How does a protein grip a surface that is part oil and part charge? This site on a DUF5405 domain-containing protein from Buttiauxella has strands bearing isoleucine, valines, a histidine and a tyrosine, bordered by loops rich in polar and charged side chains. A binder has to cover the greasy groups without leaving their polar neighbors buried and unpaired.

The target sequence is: MSNRRIIVKNWYAVSKLNGSFVLADVKHDKDTGAVSYPTVAIYSSELKLISDLINLMVKRAIFLKRVNNANELLKEINHCGELCQTAMNKINNIEG

The starting binder, a 112-residue nanobody, is: EVQLVESGGGLVQAGGSLRLSCVASGIDYTFEVAAWYRQPPGNERDWVATILGDDTHYADSVKGRFTVSRDNAKNTLYLQMNSLEPEDTATYYCWDDLYDIWGQGTLVTVSS

Folding the sequences together gives this model.
Amino acid sequence: MSNRRIIVKNWYAVSKLNGSFVLADVKHDKDTGAVSYPTVAIYSSELKLISDLINLMVKRAIFLKRVNNANELLKEINHCGELCQTAMNKINNIEG
Amino acid sequence: EVQLVESGGGLVQAGGSLRLSCVASGIDYTFEVAAWYRQPPGNERDWVATILGDDTHYADSVKGRFTVSRDNAKNTLYLQMNSLEPEDTATYYCWDDLYDIWGQGTLVTVSS
Repeated sequence: MSNRRIIVKNWYAVSKLNGSFVLADVKHDKDTGAVSYPTVAIYSSELKLISDLINLMVKRAIFLKRVNNANELLKEINHCGELCQTAMNKINNIEG
Repeated sequence: EVQLVESGGGLVQAGGSLRLSCVASGIDYTFEVAAWYRQPPGNERDWVATILGDDTHYADSVKGRFTVSRDNAKNTLYLQMNSLEPEDTATYYCWDDLYDIWGQGTLVTVSS
């Protein structure tokens, strides 16, 4: 089992712990350089994690004005989906 | 076991440049979250630069002069230091988040 923490869009980290999926924020302290990963949620389902993570990333992109119309929204959703697939492939790289 | 080994330190005149390397040993090692710190003589260890996924962050004192980067094919973290000042004199350490380990340090001395 891999405990590797995978950074997604530099905002979130995902990992697998005891068969569950952990979603965390990524926080960097600009005074000390410390990096921390406060837990956002824990999931028993890969699908639930991916669904929530895409939603969170898209909402944040809209809030930050990186997405301003429907066309950009569709592109962002597809991009976030690809990032999630890549992250899950890295977490699930051991065949059981 | 994973070990970090820094290199590239030395004596350089003010205004000069150095590139530090931090080589990781170990099977399947990759730098995802890693940092450079430095300890000036007689002082505490200070944060210099962080690589965090695709983002980089820098202490105010080194912004615009230092660049952190990595080459994961070589399991190496770099610190490019330009426009060096005597205040940059320190032992430079690399740190890796995954294993929470430090290298042994490499001394950089900047003379005027």

All structures and binding effects described here are computed predictions, not laboratory measurements. Numbering is sequential along each chain and follows no antibody scheme. Each variant is built on and compared with the template, the best design so far, and its replacements carry forward only if it does better. CDR1, CDR2 and CDR3 are the nanobody's binding loops.

What happens with Thr30Ala and Val33Thr in CDR1, plus Thr50Ile and Leu52Pro in CDR2? Thr30 grazes the target's Arg4, Val33 rests on its Ile7 and Val35, Thr50 hydrogen-bonds to its His28, and Leu52 covers its Val26. The calculation disfavors the variant and cannot place it reliably. Isoleucine cannot make threonine's hydrogen bond and proline restricts the backbone, so either could contribute.

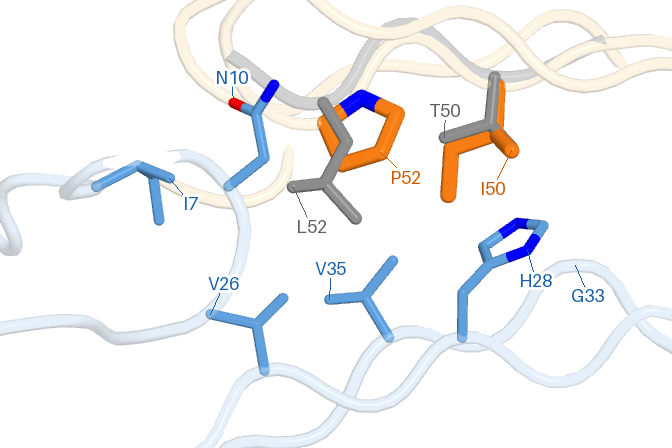
Leu52Pro and Thr50Ile are laid onto the template's pose near target Val26 and His28, with old side chains gray, new ones orange and target residues blue. Only one of the repeated predictions is pictured each time, with dashes for its possible hydrogen bonds; the text counts only contacts that most of the models share.

How does CDR2 respond to Thr50Pro, Asp54Phe and Asp55Asn? Thr50 bonds to target His28, while Asp55 and the backbone of Asp54 hydrogen-bond to target Asn10. The set is predicted to impair binding. No dependable complex emerges, perhaps because two polar attachment points are disturbed together.

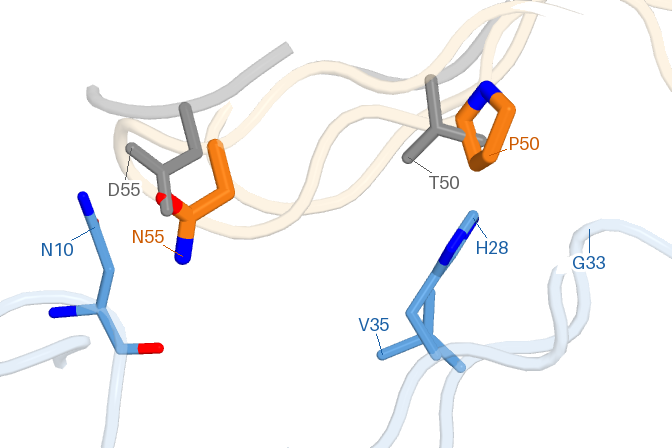
Thr50Pro and Asp55Asn are overlaid on the template's pose beside target Asn10 and His28.

What about Leu52Ile, Gly53Asp and His57Tyr in the same loop? Leu52 lies against target Val26, Gly53 brushes target Asn10, and His57 leans on target His28. This variant is favored by the calculation and becomes the template. Ile52 reaches the target's Asn10 and His28 as well as Val26, Tyr57 adds its Lys30, and Asp53 makes only glancing contacts. Isoleucine's earlier branch and tyrosine's larger ring may fit this surface more fully.

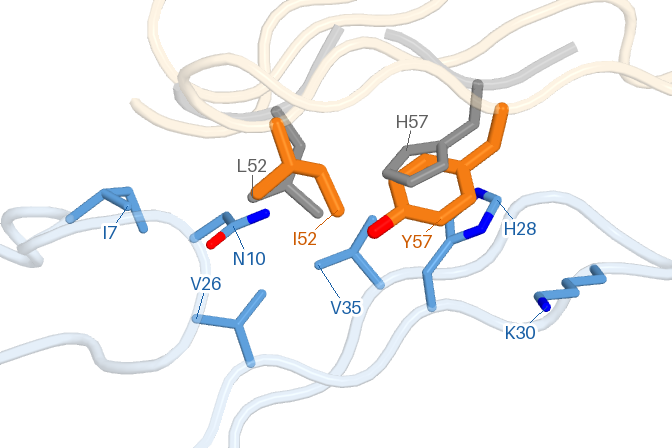
Leu52Ile and His57Tyr appear with target Asn10, Val26, His28 and Lys30.

What do Val33Ser and the CDR3 replacement Tyr99Asp do? Val33 covers target Ile7 and Val35, and Tyr99 touches target Ser2. Predicted binding is essentially unchanged, so the template stays. Ser33 only skims the surface, but Asp99 forms a salt bridge with target Arg4, while binder Asp97 and Leu98 gain contact with target Val35 and Ile7, respectively. The gains may offset the lost packing.

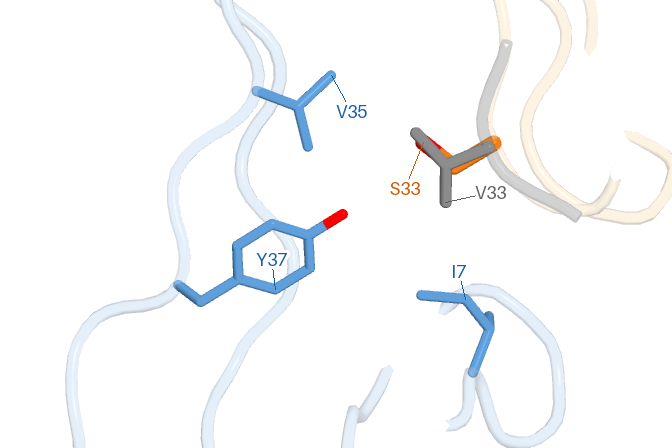
Val33Ser is shown beside target Ile7, Val35 and Tyr37.

How do Thr50Gln and Asp55His fare? The old residues hydrogen-bond to target His28 and Asn10, respectively. The pair is predicted to diminish binding sharply, leaving no trustworthy pose. Both newcomers can form hydrogen bonds, but their greater size may spoil the geometry.

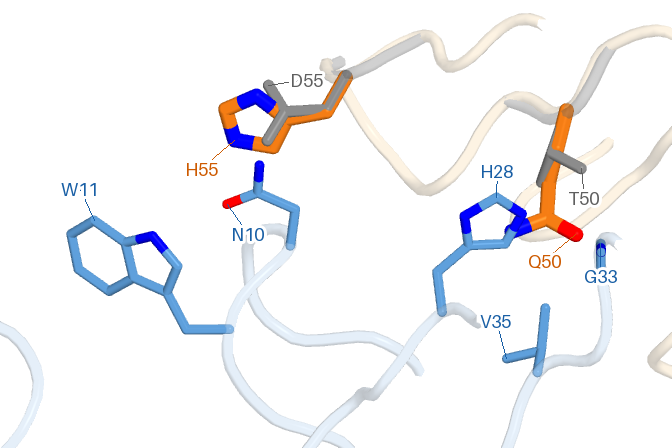
Thr50Gln and Asp55His are superimposed on the template's pose near target Asn10, Trp11 and His28.

What follows from Thr30Asp, Ile52Leu and Tyr99Leu? Thr30 has no lasting partner, Ile52 spans target Asn10, Val26 and His28, and Tyr99 meets target Ser2. The combination is disfavored by the calculation. Leu52 loses target His28 and Leu99 finds no steady contact, so reduced packing is a plausible cause.

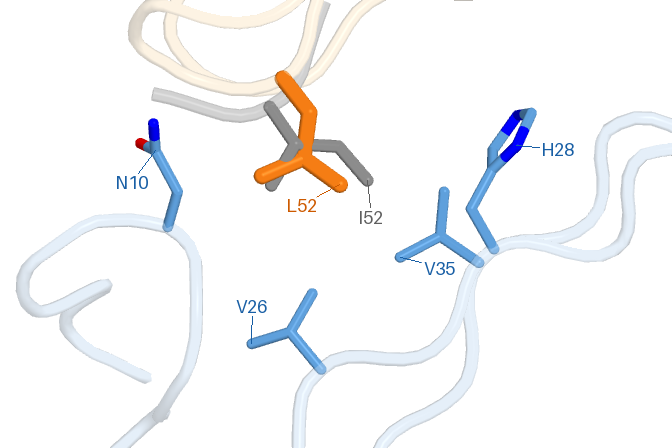
Ile52Leu sits among target Asn10, Val26, His28 and Val35.

And if Thr30Asp comes with Asp97Gly? Thr30 is unengaged, while Asp97 in CDR3 forms a salt bridge with target Arg5 and both touches and hydrogen-bonds to target Tyr37. The pair is predicted to improve binding and is carried forward. Gly97 bonds to that tyrosine through its backbone, and Asp30 has no steady partner. The contacts do not explain the gain, though glycine may let the loop settle more comfortably.

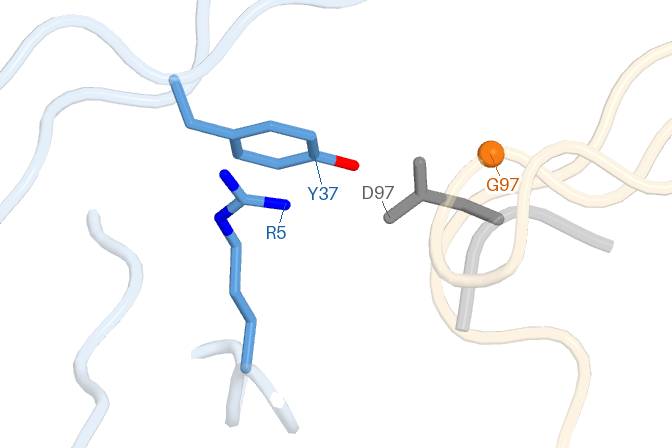
Asp97Gly is drawn with target Arg5 and Tyr37.

What is the effect of Thr50Val with Gly97Phe? Thr50 bonds to target His28, and the Gly97 backbone to target Tyr37. The calculation strongly disfavors this variant, and its placement is uncertain. Valine mimics threonine's shape without the hydroxyl, and phenylalanine may crowd CDR3, so either could be responsible.

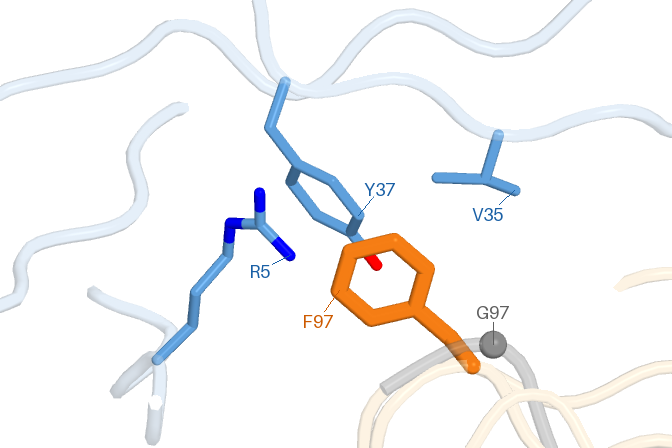
Gly97Phe is laid onto the template's pose near target Arg5, Val35 and Tyr37.

Where do Val33Met, Ile52Gln and Tyr99Asp lead? Val33 and Ile52 cover a patch including target Ile7, Val26 and Val35, while Tyr99 now just brushes target Met1. Together they are predicted to impair binding severely. No reliable interface is modelled, but long, flexible side chains may suit this patch less well than compact, branched ones.

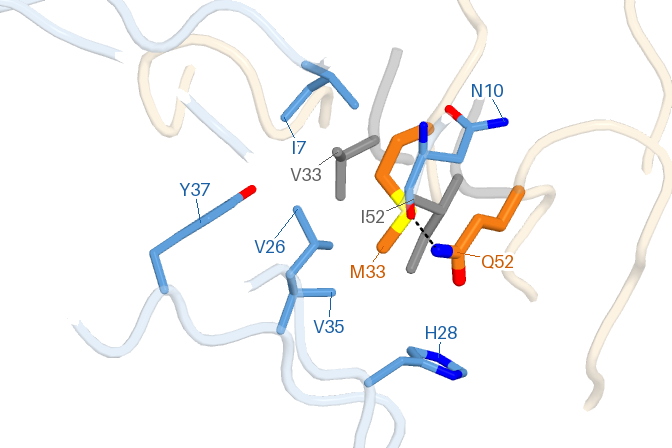
Ile52Gln and Val33Met appear with target Ile7, Val26, His28 and Val35.

How about Ile52Asn with Leu98Gln? Ile52 lies across target Asn10, Val26 and His28, and Leu98 in CDR3 against target Ile7 and Tyr37. These replacements are heavily disfavored by the calculation, with no convincing complex. Amides are costly to strip of water and probably substitute poorly for hydrocarbon here.

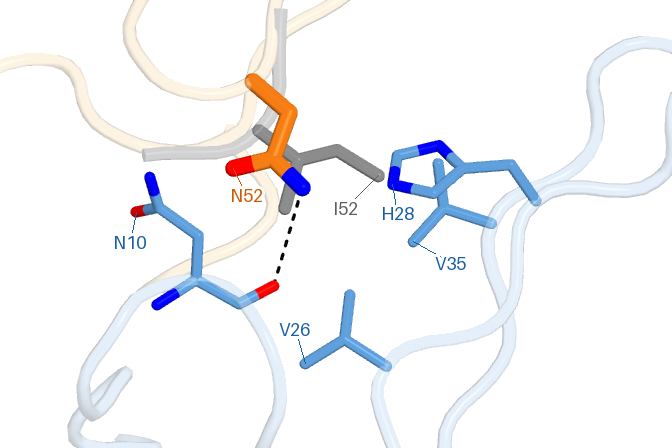
Ile52Asn is shown with target Asn10, Val26 and His28.

What happens when CDR3 receives Trp95Asp and Leu98Lys? Trp95 rests on target Val35, and Leu98 on target Ile7 and Tyr37. The pair is predicted to diminish binding greatly, and the pose is unresolved. Putting charges against nonpolar surface is a likely penalty.

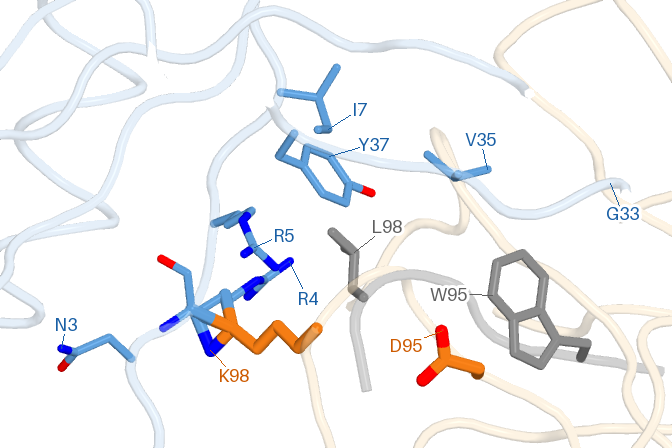
Leu98Lys and Trp95Asp are drawn near target Arg5, Ile7, Val35 and Tyr37.

What comes of Glu32Ala and Ile52Thr? Glu32 in CDR1 skims target Ile7, while Ile52 covers target Val26 and its neighbors. The calculation disfavors the variant by a wide margin and offers no secure placement. Threonine keeps isoleucine's branch but is smaller and more polar, which may matter, although the alanine's share is unknown.

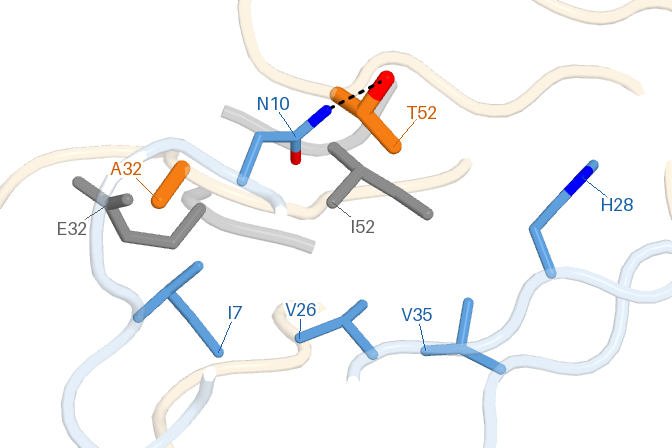
Ile52Thr and Glu32Ala appear beside target Ile7, Asn10, Val26 and His28.

How do Tyr57Phe and Leu98Ala compare with the template? Tyr57 leans on target His28, and Leu98 on target Ile7 and Tyr37. They are predicted to impair binding. Phe57 keeps the histidine contact, but Ala98 only grazes the target, and the binder's own framework Tyr37 loses a hydrogen bond to the backbone of target Thr32. The missing leucine bulk may be part of the cause.

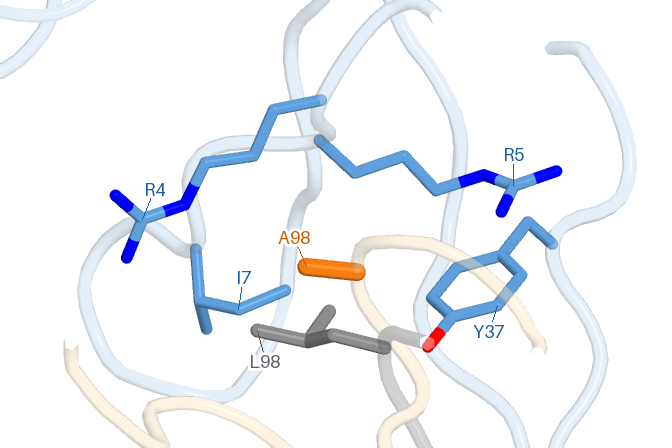
Leu98Ala is shown among target Arg4, Arg5, Ile7 and Tyr37.

What if CDR2 takes Ile52Leu, Asp53Gly, Thr56Leu and Tyr57His? Ile52 and Tyr57 both touch target His28, Asp53 now hydrogen-bonds to the backbone of target Asn10, and Thr56 has no regular partner. The set is strongly disfavored by the calculation and yields no dependable pose. Three replacements restore starting residues, probably surrendering their successors' joint advantage.

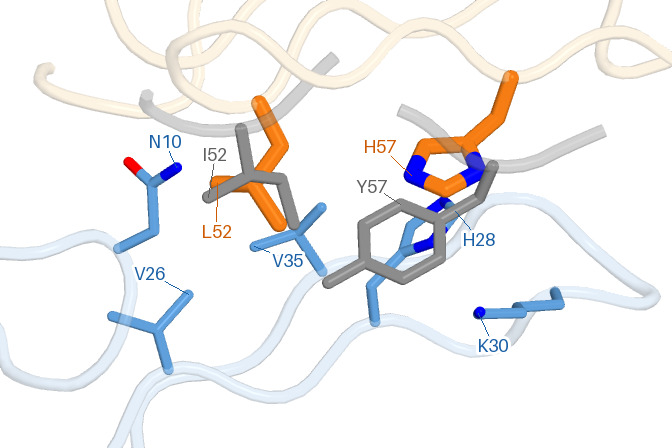
Ile52Leu and Tyr57His are drawn with target Asn10, Val26, His28 and Lys30.

What do Asp55Val and Tyr99Asp bring? Asp55 hydrogen-bonds to target Asn10, and Tyr99 lightly touches target Met1. The pair is predicted to boost binding and enters the template. Val55 nestles against target Asn10, which gains a hydrogen bond from binder Tyr57 and loses one from Asp53, while binder Glu32 settles onto target Ile7. Asp99 has no steady contact. Repacking around the asparagine may help, but neither replacement is tested alone.

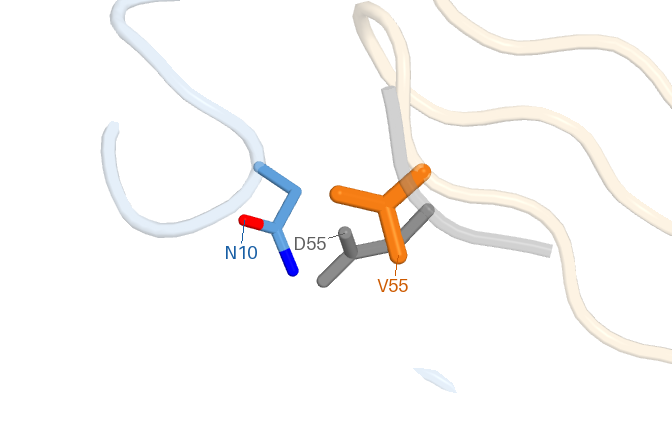
Asp55Val is shown next to target Asn10.

How does CDR1 respond to Asp28Thr and Val33Asn? Asp28 brushes target Arg4, and Val33 sits on target Ile7 and Val35. The variant is predicted to diminish binding substantially and cannot be positioned with confidence. Since serine was tolerated at 33 in another combination, the trouble may be asparagine's larger polar group against this greasy pair.

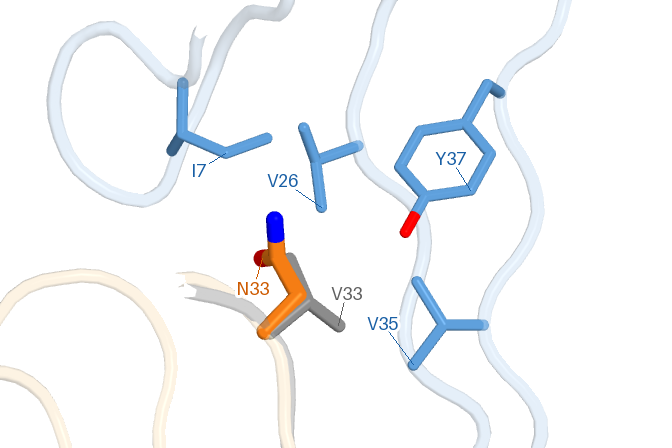
Val33Asn is overlaid on the template's pose near target Ile7, Val26 and Val35.

What about Thr50Ile with Tyr57Pro? Thr50 bonds to target His28, while Tyr57 bonds to target Asn10 and lies along target His28 and Lys30. The calculation heavily disfavors the pair, with no reliable complex. Losing both hydroxyls and the aromatic ring probably costs contacts, and proline may also distort the backbone.

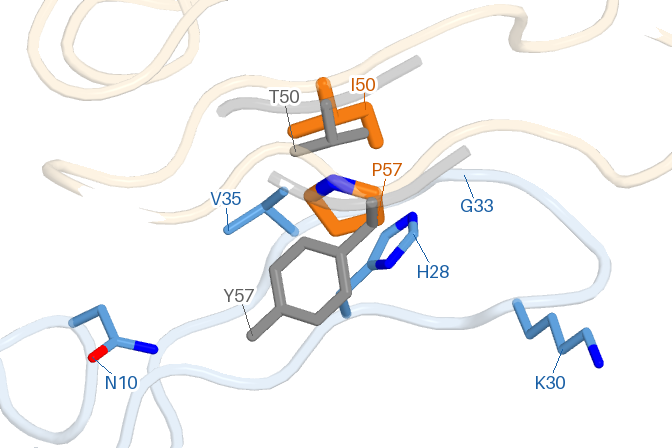
Thr50Ile and Tyr57Pro appear with target Asn10, His28 and Lys30.

What results from Tyr29Phe, Thr56Leu, Trp95Gln and Leu98Ile? Tyr29 in CDR1 and Thr56 in CDR2 lack steady partners, Trp95 touches target Val35, and Leu98 meets target Ile7 and Tyr37. The set is predicted to improve binding and becomes the template. Phe29 lies against target Arg4, Ile98 spans target Arg4, Arg5 and Ile7, and binder Asp96 gains a salt bridge to that same Arg4. Leu56 and Gln95 make no lasting contact, and Tyr57 loses its bond to target Asn10. Closer engagement of the arginines may outweigh the losses.

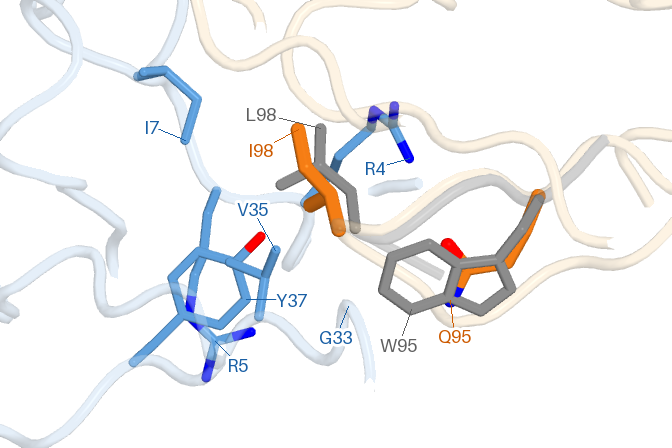
Leu98Ile and Trp95Gln are shown with target Arg4, Arg5, Ile7 and Val35.

This variant is the best overall, with a confidently modelled interface and far better predicted binding than the start. It carries Tyr29Phe, Thr30Asp, Leu52Ile, Gly53Asp, Asp55Val, Thr56Leu, His57Tyr, Trp95Gln, Asp97Gly, Leu98Ile and Tyr99Asp.

Its sequence is: EVQLVESGGGLVQAGGSLRLSCVASGIDFDFEVAAWYRQPPGNERDWVATIIDDVLYYADSVKGRFTVSRDNAKNTLYLQMNSLEPEDTATYYCQDGIDDIWGQGTLVTVSS

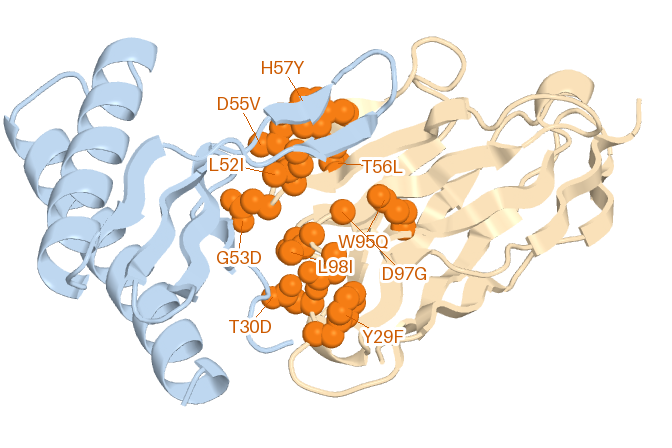
The whole final complex shows the target in pale blue and the binder in pale orange, with side chains that differ from the start as orange spheres.

Because replacements always came in groups, preferences at single positions remain inferences. Over the target's strands, the predictions favor branched hydrophobic side chains: Val33 on target Ile7 and Val35, Ile52 around target Val26, and isoleucine or leucine at 98 on target Ile7. They favor Thr50, which hydrogen-bonds to target His28 and is never replaced without a predicted loss, with Tyr57 alongside and Asp53 and Val55 against target Asn10. The binder's framework Tyr37 and Trp47, never varied, hold target Thr32 and Gly33.

At the charged edge, the favored design surrounds target Arg4 with salt bridges from Asp96 and Asp99, the ring of Phe29 and the backbone of Asp30, while the small Gly97 offers its backbone to target Tyr37. The predictions argue against combinations that put proline in CDR2, polar residues at 52, methionine or asparagine at 33, a bulky ring at 97, or a tiny, polar or charged side chain at 98.